User: The target is Immunity protein 35 from Streptomyces, possibly just one domain of it: MPPDTPTPPTTPEQALAIVRSRYAQPRLPDGTPAPLHVHEFDIGYLVYATLPPIADASGRPRPAAPGGSKVIVAKDTGETVAVPNYPVETAIALYRRQARQ

The starting design is a 94-residue minibinder: MSKLLRDALDFVLSYKDKFKSVSPLYLPEYGVIYLSMKNKKGSRLDIEVWDGGEVYITIIAFDEESLENFLEIVKEFKEKFKKYGIRLMIIFMN

Structure prediction before any mutation:
Amino acid sequence: MPPDTPTPPTTPEQALAIVRSRYAQPRLPDGTPAPLHVHEFDIGYLVYATLPPIADASGRPRPAAPGGSKVIVAKDTGETVAVPNYPVETAIALYRRQARQ
Amino acid sequence: MSKLLRDALDFVLSYKDKFKSVSPLYLPEYGVIYLSMKNKKGSRLDIEVWDGGEVYITIIAFDEESLENFLEIVKEFKEKFKKYGIRLMIIFMN
Repeated sequence: MPPDTPTPPTTPEQALAIVRSRYAQPRLPDGTPAPLHVHEFDIGYLVYATLPPIADASGRPRPAAPGGSKVIVAKDTGETVAVPNYPVETAIALYRRQARQ
Repeated sequence: MSKLLRDALDFVLSYKDKFKSVSPLYLPEYGVIYLSMKNKKGSRLDIEVWDGGEVYITIIAFDEESLENFLEIVKEFKEKFKKYGIRLMIIFMN
């Protein structure tokens, strides 16, 4: 089968569908699927799950839900890239650098 | 950087010759380090370590050999950092 490059997404729902077709959905500790969130930005959609922390933090603010991975879907192509679970703005900033090259 | 985060960084750097890239990112304002190790096949092992002693490990594997190799590294990490809370997630793509 040739690589499936879906039609470029124009909605968060379309981006989510692309991610669900290509990546296993993360599981919560009880085994149920973790909810996926979509953060839209100018050139893409950032899709990620929220996972509970192992224990309460010491009160230091968290930049994002811990653990897992994030996926970016390009608006112009529909291509996906999985990225480390960086905070949203960090993941976007690094993606922009790569897109300019 | 706390001793925990530095020890985790040193652990990951000891594998630098076995990976195509090793990408550390330390956010001192939050007390977290993200350690990403990508192999030549595009599979990735991510280790996220917080000052509070929480560790989150994610394996993104595109083939069984990468998964097996990453699981061995995770086993060594767990043995060295056994007093900390460690959560593992595996994303296996085929």

Where do they meet?

Model: The binder's sheet lies mostly against proline-rich target loops. Binder L25, L27 and Y34 cover the target's N85 to P87. Binder R44, E48 and T58 hydrogen-bond to target backbone, while binder W50, D51 and E54 meet the target's R60 to P63. Every structure and effect described here is predicted, and none comes from measurement.

User: Take the start as the incumbent, the best design so far. Does Y34H push its affinity up or down?

Model: Far down, in the prediction. Binder Y34, on strand 2, rests against target N85, Y86 and P87. With histidine, no reliable bound arrangement emerges. The smaller, more polar ring probably covers this patch poorly.

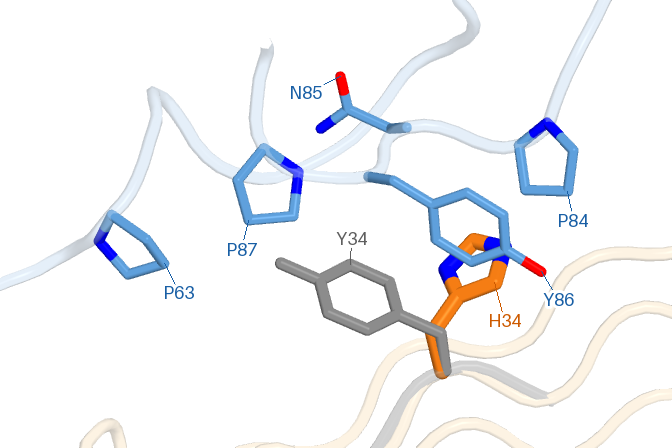
Binder change Y34H is shown with the old side chain gray, the new one orange, and target residues including N85, Y86 and P87 blue. Only one of the repeated predictions is pictured each time, with dashes for its possible hydrogen bonds; the text counts only contacts that most of the models share.

User: Weaker or stronger: the binder with E48L?

Model: Much weaker, as modelled. Binder E48, on strand 3, touches target P66 and hydrogen-bonds to the backbone of target G67. Leucine cannot accept that bond, which may be why the variant cannot be placed with confidence.

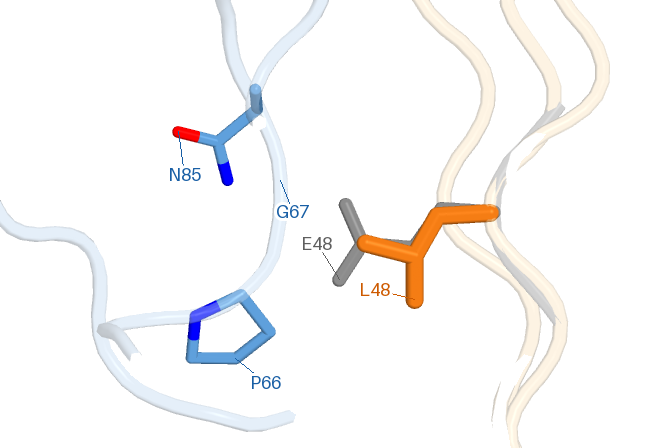
Binder change E48L is shown with target P66, G67 and N85.

User: True or false: L27D+S36K binds less tightly than the incumbent.

Model: True; it is predicted to bind far less tightly. Binder L27, on strand 1, lies against target P87, and binder S36, on strand 2, grazes target P84. The variant's placement is uncertain. Aspartate seems a poor partner for a proline ring, but either change could be responsible.

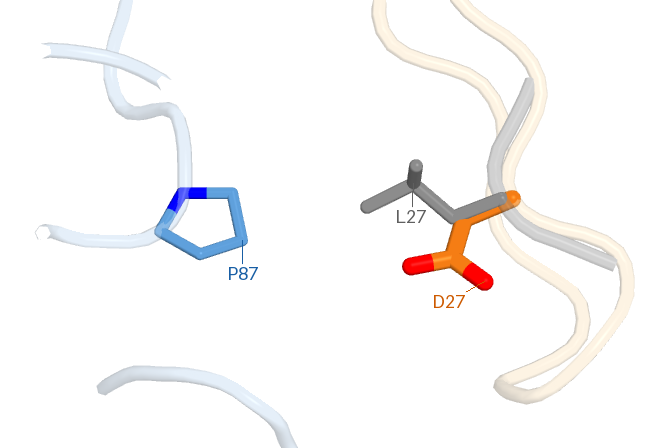
Binder change L27D is shown with target P87.

User: I'd welcome your opinion on whether E29K+E68K moves affinity up or down.

Model: Up, by prediction, so this becomes the incumbent. Binder position 29 is in a loop and 68 in helix 2, and neither holds a steady target contact before or after. The binder becomes more positive, but the contacts do not explain the gain.

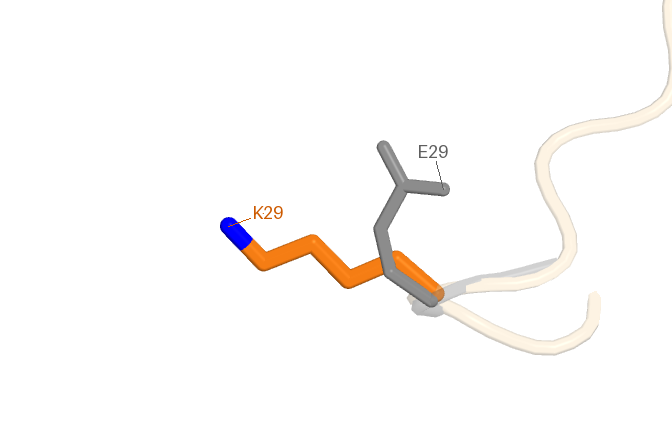
Binder change E29K is shown, with no target residue near enough to draw.

User: Is binding weaker or stronger with W50Y?

Model: Neither, as computed, and the incumbent stays. On binder strand 3, tyrosine meets target R62, P63 and P66 just as tryptophan does, and binder Y30 gains contact with target P87. Either aromatic ring seems to suit these prolines.

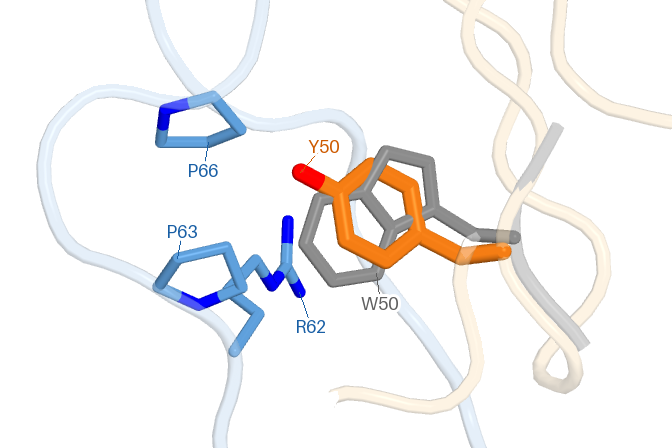
Binder change W50Y is shown with target R62, P63 and P66.

User: True or false: R44W loosens the incumbent's hold.

Model: True, and the predicted loss is large. Binder R44, on strand 3, hydrogen-bonds to target S69 and the backbone of target A82 and V83. The variant has no dependable fit, plausibly because a rigid, bulky ring cannot reproduce those bonds.

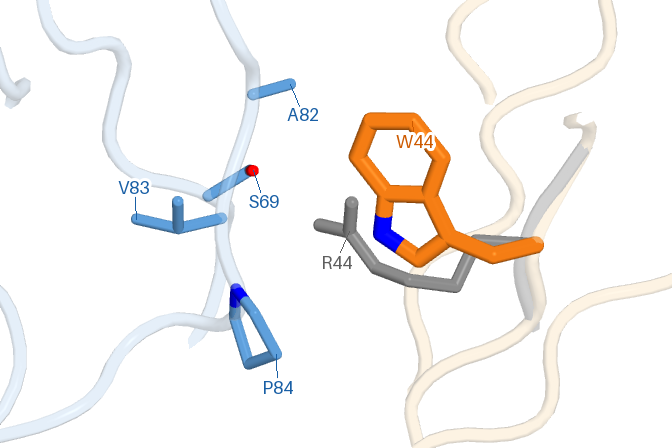
Binder change R44W is shown with target S69, A82, V83 and P84.

User: Does S36R+W50Y send affinity up or down?

Model: Down, as modelled. Binder R36 settles against target P84, which serine only grazes. However, binder Y50 keeps only target P66, losing R62 and P63, and binder R44 loses its bond to target S69, though binder Y30 picks up target R62. W50Y alone is about neutral, which points to S36R or the pairing in this setting.

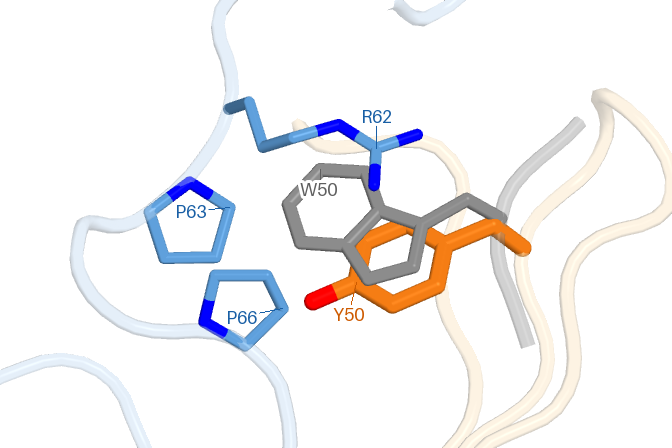
Binder change W50Y is shown with target R62, P63 and P66.

User: Weaker or stronger with L27R+E54F?

Model: Far weaker, in the prediction. The changes remove the binder leucine against target P87 and the strand 4 glutamate that forms a salt bridge with target R62. Relieving that glutamate's closeness to the like charge of target D56 apparently does not compensate. No convincing complex emerges, and the two effects cannot be separated.

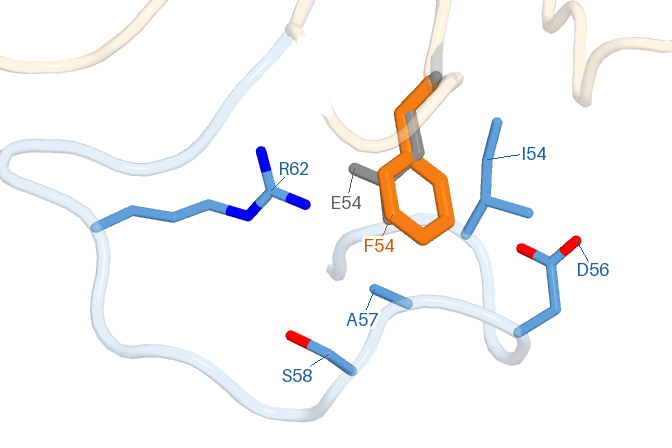
Binder change E54F is shown with target I54, D56, A57 and R62.

User: True or false: the L25S variant binds less tightly than the incumbent.

Model: True; computed binding falls steeply. Binder L25, on strand 1, leans on the ring of target Y86. With serine, the binder's position is uncertain, suggesting that a small polar group cannot replace this hydrophobic contact.

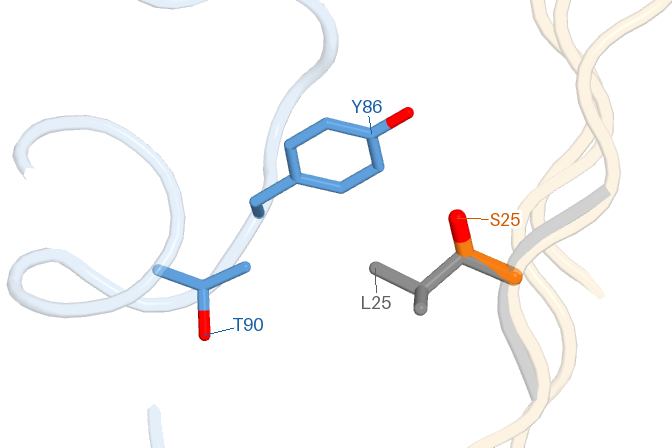
Binder change L25S is shown with target Y86 and T90.

User: Which way does R44D+E54K move affinity?

Model: Sharply down, by prediction. Both changes reverse a charge, and no reliable fit emerges. Aspartate cannot donate binder R44's hydrogen bonds to the backbone of target A82 and V83, while lysine would face target R62 with a like charge in place of a salt bridge. Either could account for the loss.

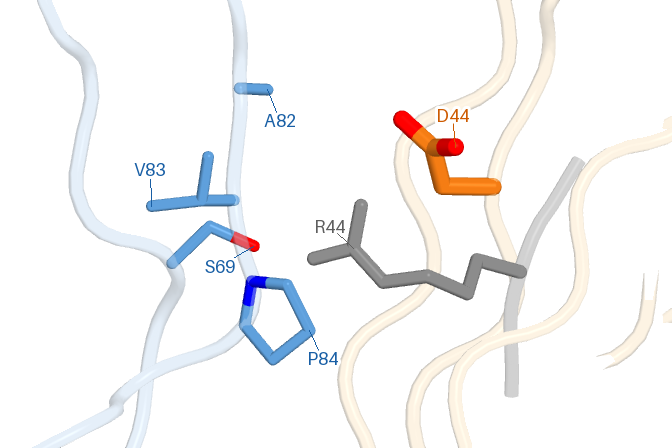
Binder change R44D is shown with target S69, A82, V83 and P84.

User: Weaker or stronger: the binder with L5I+R44A?

Model: Weaker, as modelled. Binder position 5, in helix 1, has no lasting target contact with either side chain. Alanine at 44 gives up the bonds to target S69, A82 and V83, the likelier cause, though it is not isolated. Elsewhere, binder Y34 gains a bond to the backbone of target N85, and binder Y56 loses target P53.

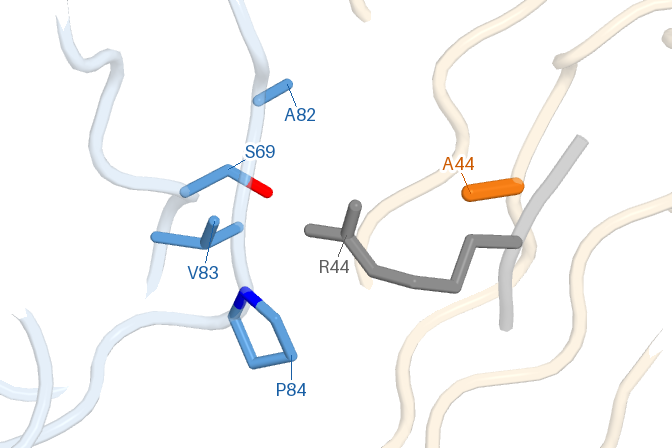
Binder change R44A is shown with target S69, A82, V83 and P84.

User: True or false: E48T binds less tightly than the incumbent.

Model: True, by a wide predicted margin. The glutamate reaches target P66 and the G67 backbone, whereas the threonine variant cannot be placed reliably. Since leucine also fares badly, binder position 48 probably needs glutamate's reach, its charge, or both.

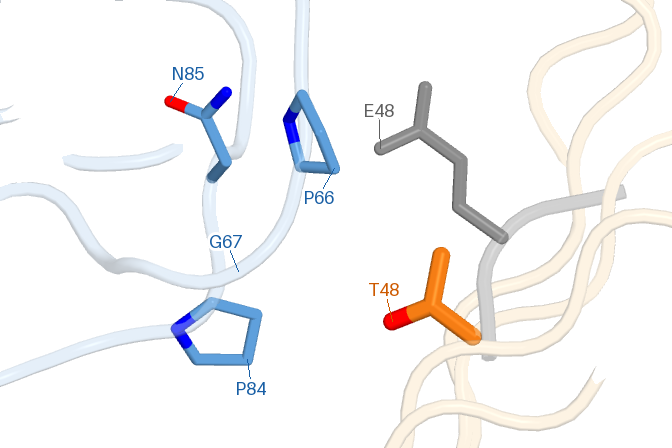
Binder change E48T is shown with target P66, G67, P84 and N85.

User: In your view, does T58K+G85I raise or lower affinity?

Model: It lowers the computed affinity. Binder T58, on strand 4, sits against target G68 and hydrogen-bonds to its backbone, while lysine only brushes that area. Binder I85, in a loop, meets target I54 more fully than glycine does, but binder R44, E48 and Y56 each lose a contact. Lysine may be too long for this close approach, though the pair leaves the cause open.

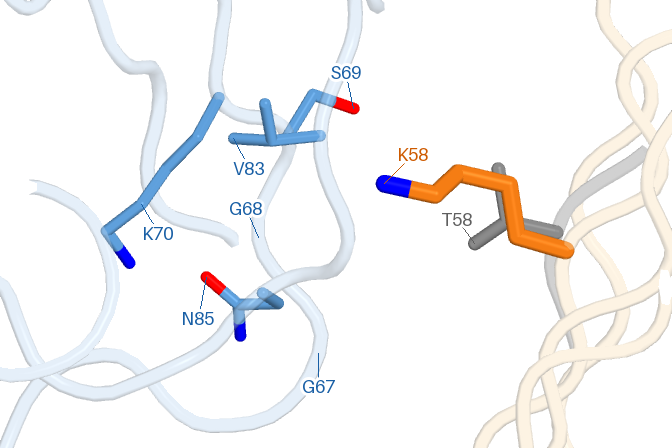
Binder change T58K is shown with target G68, S69, K70, V83 and N85.

User: Is binding weaker or stronger with S36R+L88M?

Model: Much stronger, in the prediction, making this the incumbent. Binder R36 turns a glancing touch on target P84 into a full contact, while position 88, on strand 5, engages the target neither before nor after. The binder shifts: its Y34 gains target P84 and a bond to the N85 backbone, and its D46 bonds to target S69. Binder E48 lets go of target P66 and G67, and binder R44 loses its bond to target V83. Because S36R+W50Y loses ground, the arginine alone cannot take the credit.

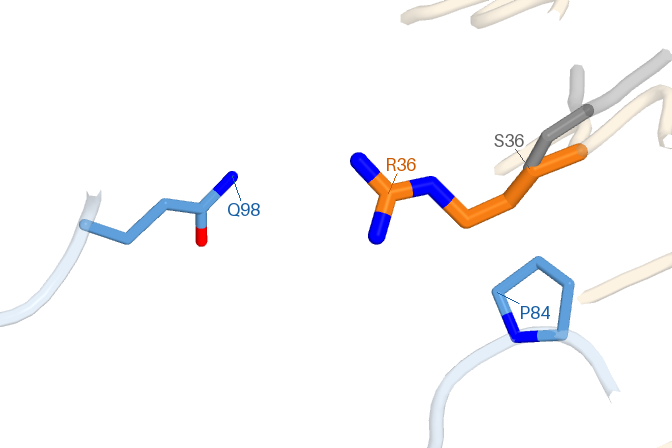
Binder change S36R is shown with target P84 and Q98.

User: True or false: P24Y loosens the incumbent's hold.

Model: False; it is predicted to bind more tightly and is carried forward. Neither proline nor tyrosine at this strand 1 position keeps a target contact. Binder R36 gains target V83, while binder R44 loses its hold on target A82 and V83. The effect looks indirect, perhaps because tyrosine suits a strand better than proline.

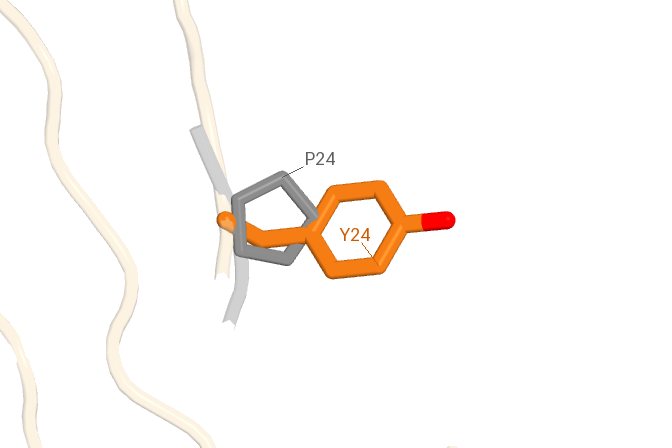
Binder change P24Y is shown, with no target residue near enough to draw.

User: Does L25A+F92I push affinity up or down?

Model: Far down, as computed. Binder L25 covers target Y86, while binder F92, on strand 5, only skims target A24 to P26. The variant has no trustworthy placement. Shortening L25 is the likelier cause, given L25S, but F92I may contribute.

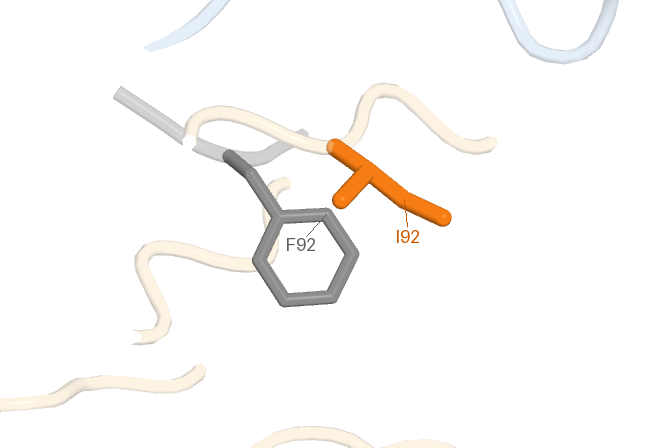
Binder change F92I is shown, with no target residue near enough to draw.

User: Weaker or stronger with Y56W+M93Q?

Model: Much weaker, by prediction. Binder Y56, on strand 4, touches target I54 and P66 and hydrogen-bonds to the I54 backbone. Tryptophan loses I54 and lies against target P63 and P66. In a loop, binder M93 contacts target Y23, A24, P26, G68 and S69, whereas glutamine keeps only S69, bonding to its backbone. The binder also shifts, its I60 leaving target Y23 and its R87 leaving target I54. Losing either the tyrosine hydroxyl or the methionine's nonpolar coverage could matter.

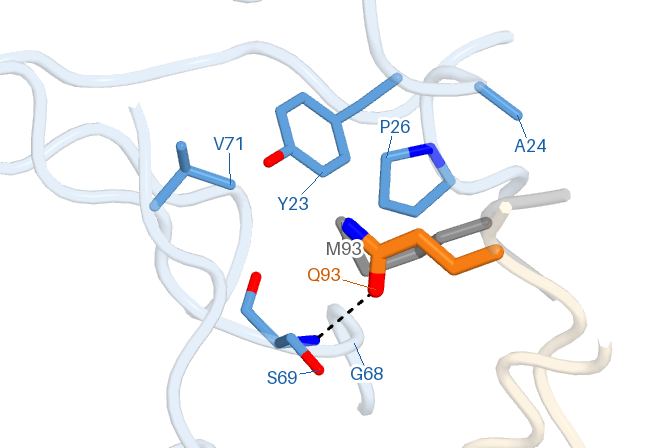
Binder change M93Q is shown with target Y23, A24, P26, G68 and S69.

User: True or false: R44A+W50Y binds less tightly than the incumbent.

Model: False; modelled binding is tighter, and this becomes the incumbent. Binder R44 by now only grazes target Y23 and A82, so alanine, which makes no lasting contact, probably sacrifices less than in L5I+R44A. Binder Y50 keeps target R62 and P63 and adds P66. Binder E48 regains target P66 and G67, and binder Y30 gains target R62, though binder Y34 and M93 each lose a contact. Neither change is isolated in this background.

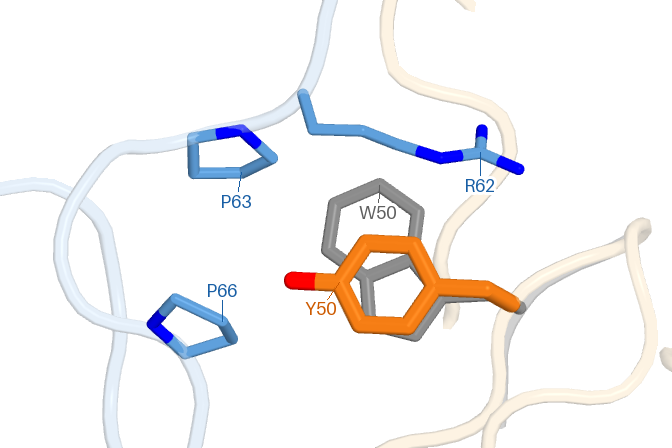
Binder change W50Y is shown with target R62, P63 and P66.

User: Does R87M+N94G move affinity up or down?

Model: Neither direction, it seems from the prediction, so the incumbent stays. On binder strand 5, methionine keeps arginine's contact with target I54 and replaces a hydrogen bond to the A55 backbone with packing against that residue. At the binder's end, glycine loses asparagine's backbone bond to target A24. These bonds appear dispensable, or the new packing offsets them.

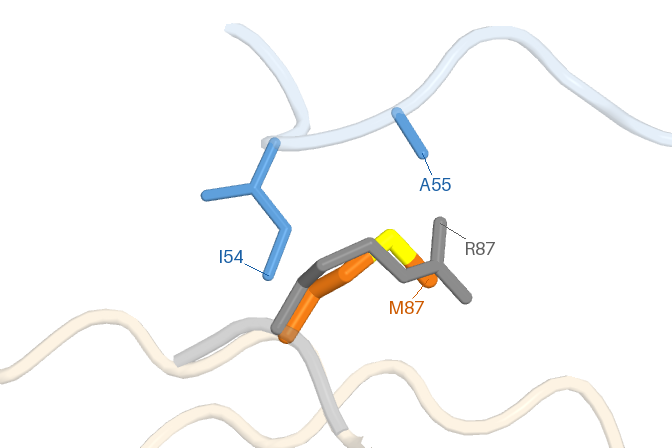
Binder change R87M is shown with target I54 and A55.

User: Which design is best overall?

Model: The one carrying P24Y+E29K+S36R+R44A+W50Y+E68K+L88M, predicted to bind far better than the start, with a confidently modelled interface: MSKLLRDALDFVLSYKDKFKSVSYLYLPKYGVIYLRMKNKKGSALDIEVYDGGEVYITIIAFDEESLKNFLEIVKEFKEKFKKYGIRMMIIFMN

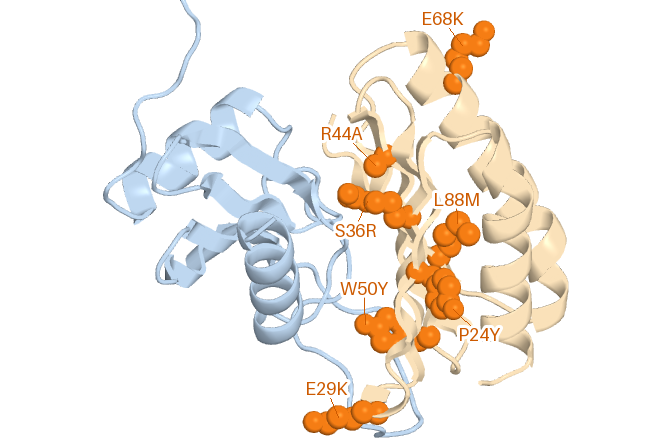
The whole final complex is shown with the target pale blue, the binder pale orange, and side chains that differ from the start as orange spheres.

User: What does this target want from a binder?

Model: The predictions favor sizeable hydrophobic side chains over target Y86 and P87: leucine at binder 25, tyrosine at 34 and, judging from paired changes, leucine at 27. They favor an aromatic ring at binder 50 against target R62, P63 and P66, with acidic binder D51 and E54 facing target R60 and R62.

Exposed target backbone appears to want hydrogen-bond partners, most clearly glutamate at binder 48 for target G67, and probably binder T58 for target G68 and binder Y56 for target I54. Nonpolar binder I91 and M93 cover the area around target P26. Near target A82 to P84, one well-placed arginine seems enough: binder R44 looks important at first, but can give way to alanine once binder R36 occupies that stretch.

The predictions argue against serine at binder 25, histidine at 34, and leucine or threonine at 48. Less certainly, since the evidence comes from pairs, they disfavor charge at 27, loss of the acid at 54, lysine at 58, and tryptophan at 56 with glutamine at 93.